The target is a putative transposase DNA-binding domain protein from Bacillota: MGEIHGIAAVADTGEALVVTSRKLRSVKRLRNKKFKEIYQKRSRCKKGSRKWKKYTCAIARIGSKTDNQQRDILHKMSHKFVAWANDQGVKTTVVGDVEGVQRNTSRRNKKNLKQKRHSRGLNQKMSQWPFGLLLAYLTYKLAALGIDLIKIDESYTTQTCPVCGRKKKPSGRMYQCHCGYTCHRDVHGARNIYAKHKYGEIRALDWSIENIKYLRPAS

Our starting binder is this miniprotein: NRKEKLLKVFEEIEEFFQEFFKEKIKEFIEFVDENGDLTAEDIKEIVAIFAKQFIDEVEEMERVLFQ

The binder lays two helices, joined by a loop, across a largely helical site. The target offers aromatic surfaces at Trp52, Trp129, Tyr137 and Tyr140, positive charges at Arg42, Arg61, Arg71 and Lys141, and a negative one at Asp67. Every structure and change in binding we discuss is computed, not measured. Each trial makes replacements in the best binder so far, which we call the template.

## Trial 1

We begin with V9T/E45L/M61E against the template, and the predicted advantage goes to the template by a wide margin. Binder Val9 and Met61 originally rest on the target's Ala143 and Tyr140, while Glu45 pairs with its Arg61. The variant has no reliable placement. Making two greasy contacts polar while removing a salt bridge could explain that, but we cannot divide the blame.

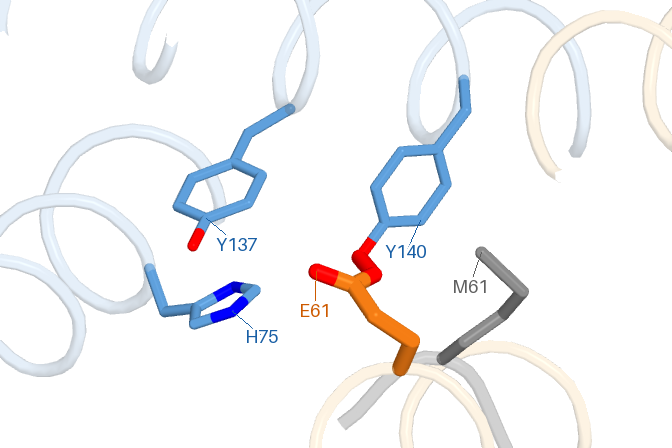
M61E near target His75, Tyr137 and Tyr140, with the old side chain gray, the new one orange and target residues blue. Only one of the repeated predictions is pictured each time, with dashes for its possible hydrogen bonds; the text goes by what most predictions agree on, which may be fewer bonds.

## Trial 2

The change is K5V/E12H/D37L, and the predicted hold is about the same. Val5 only grazes the target, and His12 inherits the glutamate's contacts with target Thr139 and Tyr140. In the binder's loop, Leu37 trades a backbone hydrogen bond to target Lys53 for packing around Lys47 and Trp52. Gains and losses may cancel, and we keep the template.

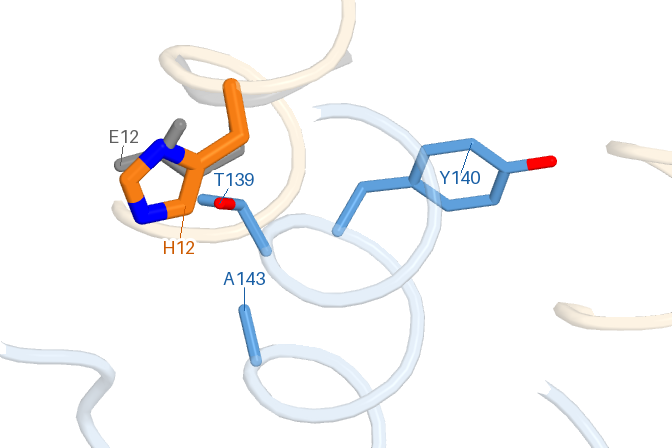
E12H beside target Thr139, Tyr140 and Ala143.

## Trial 3

Grafting V9I/N35D/D56E onto the template loosens its predicted grip. In the template, Val9 touches target Ala143, Asn35 hydrogen-bonds to target Arg42, and Asp56 pairs with target Arg71. The replacements look conservative, yet the variant finds no dependable pose, and the contacts do not tell us why.

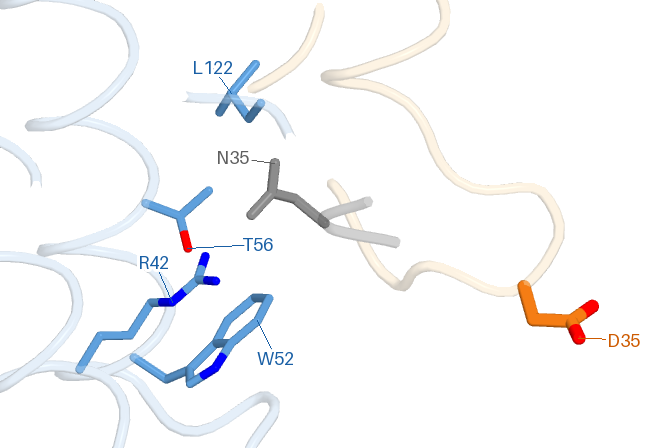
N35D, overlaid on the template's pose, near target Arg42, Trp52 and Thr56.

## Trial 4

With F31Y, we expect binding to stay level. Both rings lie against target Thr56 and Ala60, so the added hydroxyl seems tolerated without helping. Binder Lys24 loses its salt bridge to target Asp67, and the template stays.

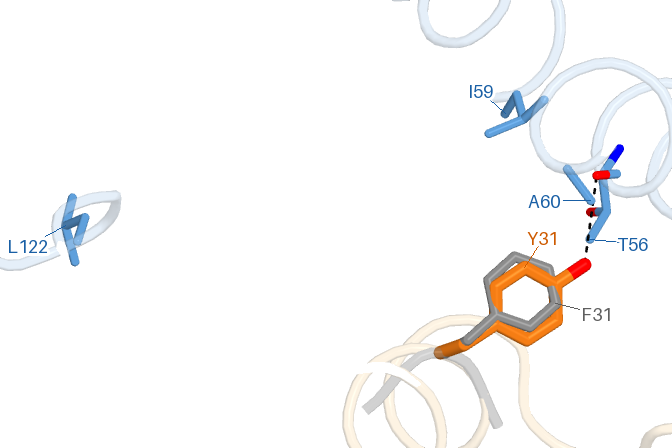
F31Y beside target Thr56, Ile59 and Ala60.

## Trial 5

Set E60G against the template, and the prediction favors the template. Glu60, on the binder's second helix, leans on target His75 and pairs with Lys141. Glycine can do neither, and the variant's placement is uncertain. Glycine also tends to destabilize helices, so the lost contacts need not be the cause.

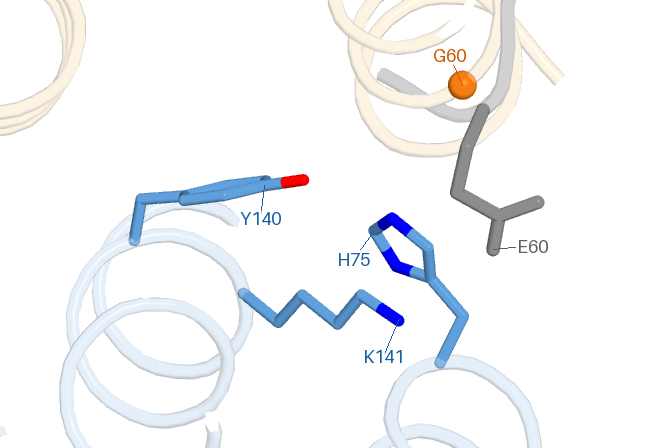
E60G near target His75, Tyr140 and Lys141.

## Trial 6

Next comes K5Y/E30R/E60Y, whose modelled hold is roughly unchanged. Tyr5 adds a hydrogen bond to the backbone of target Ala144, while position 30 remains out of steady contact. Tyr60 keeps the packing on target His75 without the salt bridge to Lys141, suggesting that the bridge is dispensable or compensated here. We retain the template.

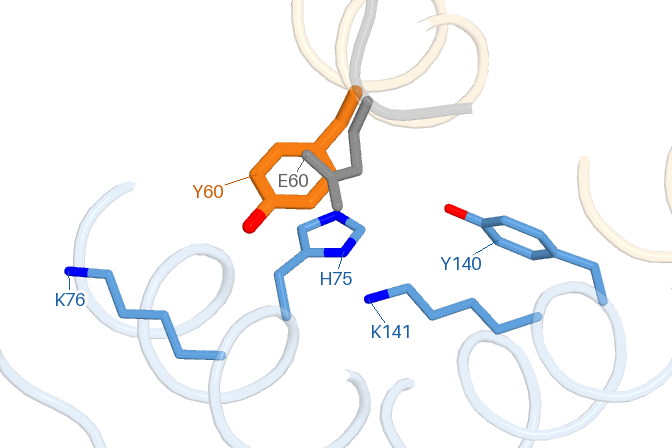
E60Y near target His75, Tyr140 and Lys141.

## Trial 7

Introducing E27H/E57I/E60N weakens the predicted grip. The template's Glu27 sits near a like charge, target Asp67, so removing it might help. But Glu57 pairs with target Arg71 and hydrogen-bonds to His75 and Tyr137, which isoleucine cannot do, and Glu60's charge goes too. Losing that polar network is a plausible cause, though we have no trustworthy pose to check.

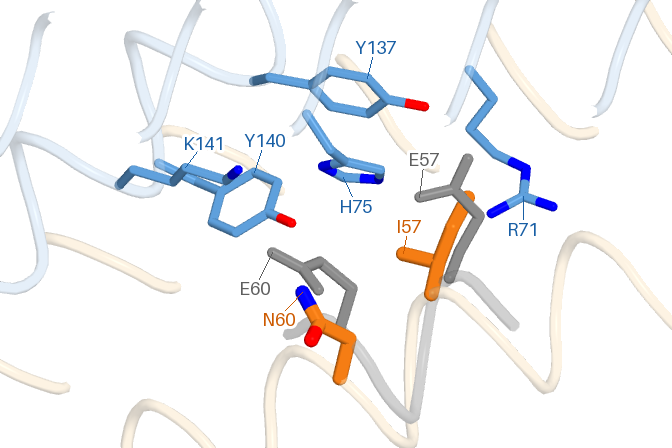
E57I/E60N, overlaid on the template's pose, near target Arg71, His75, Tyr137 and Lys141.

## Trial 8

With D37P, binding is expected to increase. Asp37 makes a backbone hydrogen bond to target Lys53, whereas proline makes no steady contact, and binder Asn35 also leaves target Thr56. So the contacts do not explain the gain. Perhaps proline stiffens the loop in a useful shape, as the earlier leucine would not. This becomes our template.

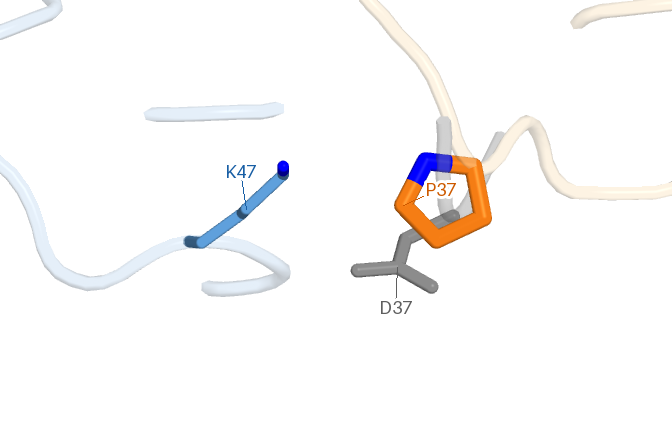
D37P near target Lys47, with the old binder overlaid on the new pose.

## Trial 9

Between E27Y/E45L/M61K and the template, the prediction strongly favors the template. The variant removes the charge near target Asp67, but also gives up the salt bridge to target Arg61 and puts lysine where methionine meets target Tyr140. No convincing pose emerges. As in trial 1, E45L accompanies a charge at binder position 61, so either or both may be responsible.

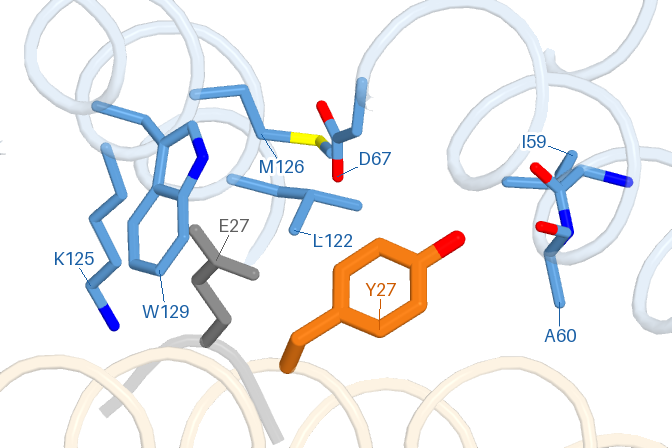
E27Y near target Asp67, Lys125 and Trp129.

## Trial 10

Now the change is E27M alone, and the predicted hold is tighter. Methionine only brushes target Asp67, where glutamate brings two negative charges together. Relief of repulsion is the likely benefit. Histidine and tyrosine remove that charge too, but their companion replacements may mask any gain. We carry Met27 forward.

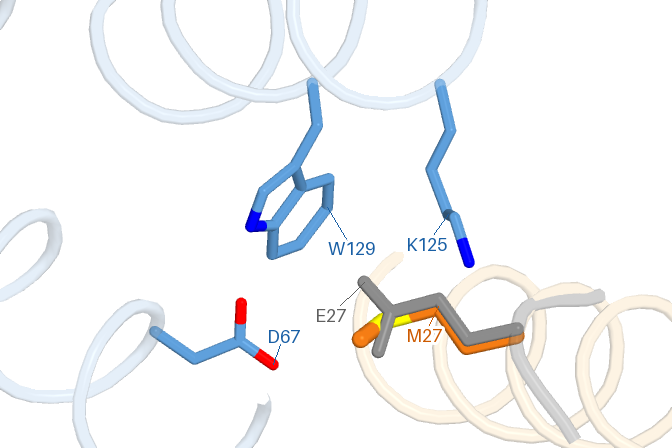
E27M near target Asp67, Lys125 and Trp129.

## Trial 11

Adding F20L/F31M/V32L improves the modelled grip, and the binder shifts its pose. Positions 20 and 32, previously without steady contacts, now engage the target: Leu20 meets Trp129 and Leu133, while Leu32 lies on Thr56 and Ile59 and makes a backbone hydrogen bond to Arg42. Met31 leaves the phenylalanine's patch, target Thr56, Ile59 and Ala60, for Leu122.

Farther along, binder Arg2 and Leu6 reach target Ala144 and Ala143, while Glu12 loses its contacts. The first helix appears better seated, and we keep all three replacements without crediting any one.

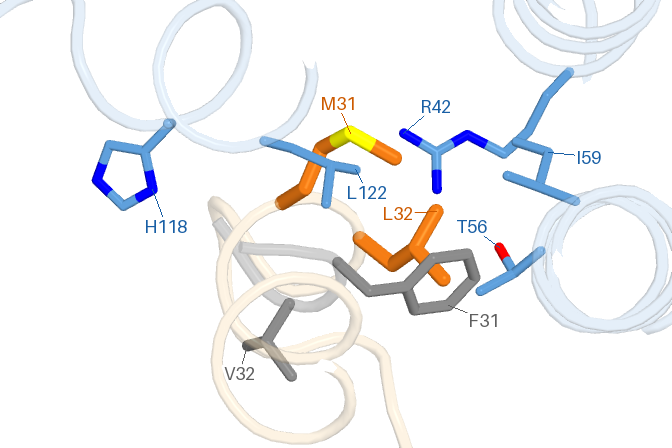
F31M/V32L near target Arg42, Thr56, Ile59 and Leu122, with the old binder overlaid on the new pose.

## Trial 12

With R2L/I13F/E57W, expected binding falls sharply, and the pose becomes unreliable. The template's Arg2 hydrogen-bonds to the backbone of target Ala144, Ile13 fits against target Ala136 and Thr139, and Glu57 bonds to target Arg71 and Tyr137. Large rings may crowd these spots, and position 57 again loses its acid, though neither effect is isolated.

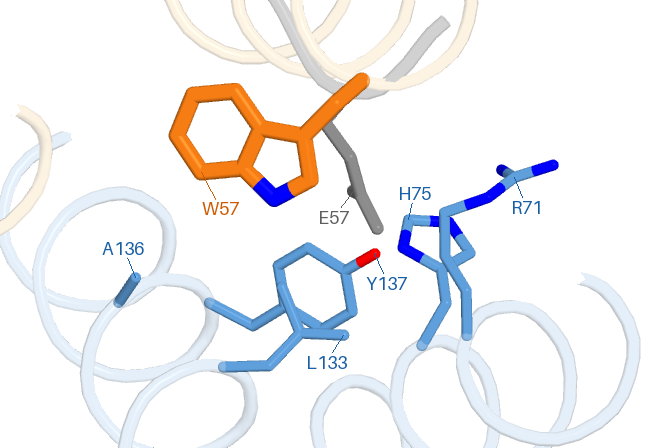
E57W near target Arg71, His75 and Tyr137.

## Trial 13

Compare F28Y/E57D/E60T with the template, and the predicted advantage goes to the variant. Tyr28 keeps the ring against target Phe35, Ile59 and Ala60, exchanging Met126 for Gly63. Asp57, though shorter, preserves the salt bridge to target Arg71 and the hydrogen bond to Tyr137. Position 60 only skims the target, before and after.

Elsewhere, binder Met31, Leu38 and Phe50 gain contacts with target Tyr39, Trp52 and Ser64, respectively. A subtly better fit may explain the gain, and the whole set joins the template.

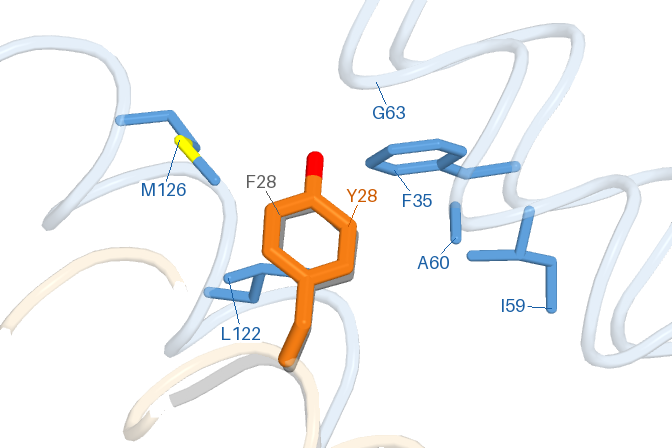
F28Y beside target Phe35, Ile59, Ala60 and Gly63.

## Trial 14

The change is E34G, with a predicted hold neither clearly tighter nor looser. Neither residue steadily touches the target. This glycine sits at the end of the first helix, where flexibility may cost less than at position 60. The template stands.

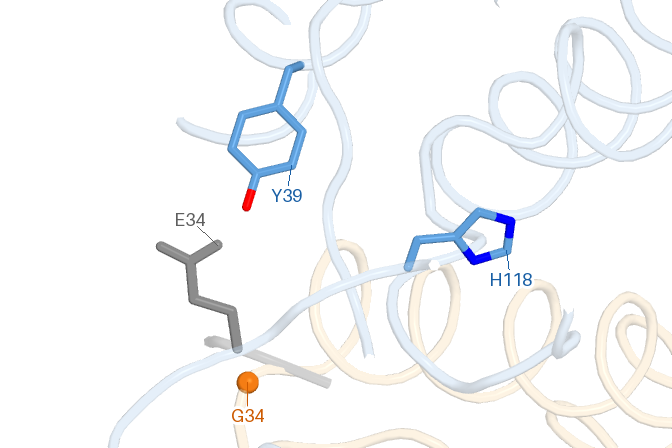
E34G with target Tyr39 and His118.

## Trial 15

Putting L32S into the template leaves its predicted grip about the same. Serine only grazes the target, giving up leucine's packing on Thr56 and Ile59 and its backbone bond to Arg42. The contacts do not explain the tie, which cautions us against crediting Leu32 for trial 11. We keep leucine.

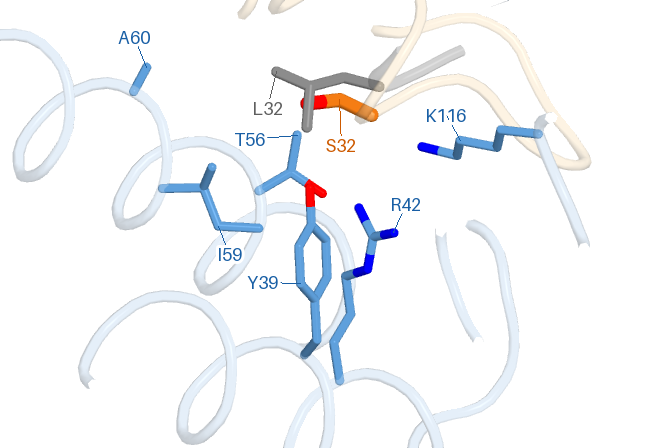
L32S near target Arg42, Thr56 and Ile59.

## What this target wants

The best design comes from trial 13 and carries F20L/E27M/F28Y/F31M/V32L/D37P/E57D/E60T. It is predicted to bind far better than the start, with a confidently modelled interface.

Its sequence is: NRKEKLLKVFEEIEEFFQELFKEKIKMYIEMLDENGPLTAEDIKEIVAIFAKQFIDDVETMERVLFQ

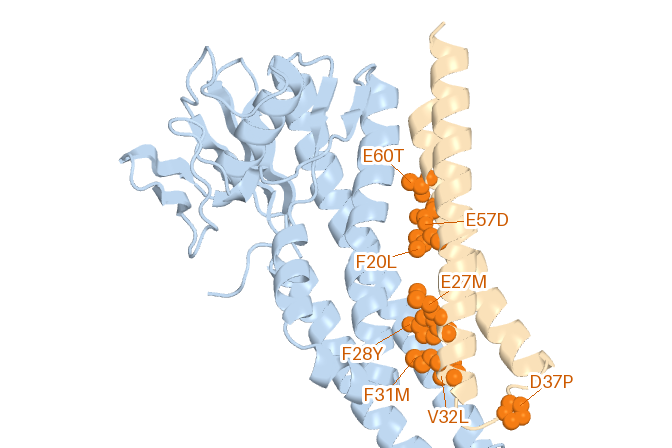
The final complex, with the target pale blue, the binder pale orange and side chains that differ from the start as orange spheres.

The predictions favor a largely hydrophobic first helix. Binder Val9, Ile13, Phe16, Phe17 and Leu20 cover the target from Trp129 to Ala143, and an aromatic ring at binder position 28 sits against target Phe35, Ile59 and Ala60. On the second helix, Met61, Val64 and Leu65 gather around target Tyr140.

Among these greasy contacts, the favored design keeps matched charges: binder Lys24 with target Asp67, Glu45 with target Arg61, and an acid at 57 with target Arg71. Binder Gln53 adds hydrogen bonds to target Ser64, Asp67 and Arg71. Many of these positions are never varied alone, so the clearest lessons are neutral methionine at 27 and proline at loop position 37. Positions 32 and 34 appear forgiving.

The predictions discourage an acid at binder position 27 and glycine at 60. Less certainly, since these come in combinations, they discourage hydrophobic replacements at 45 or 57 and a charge at 61.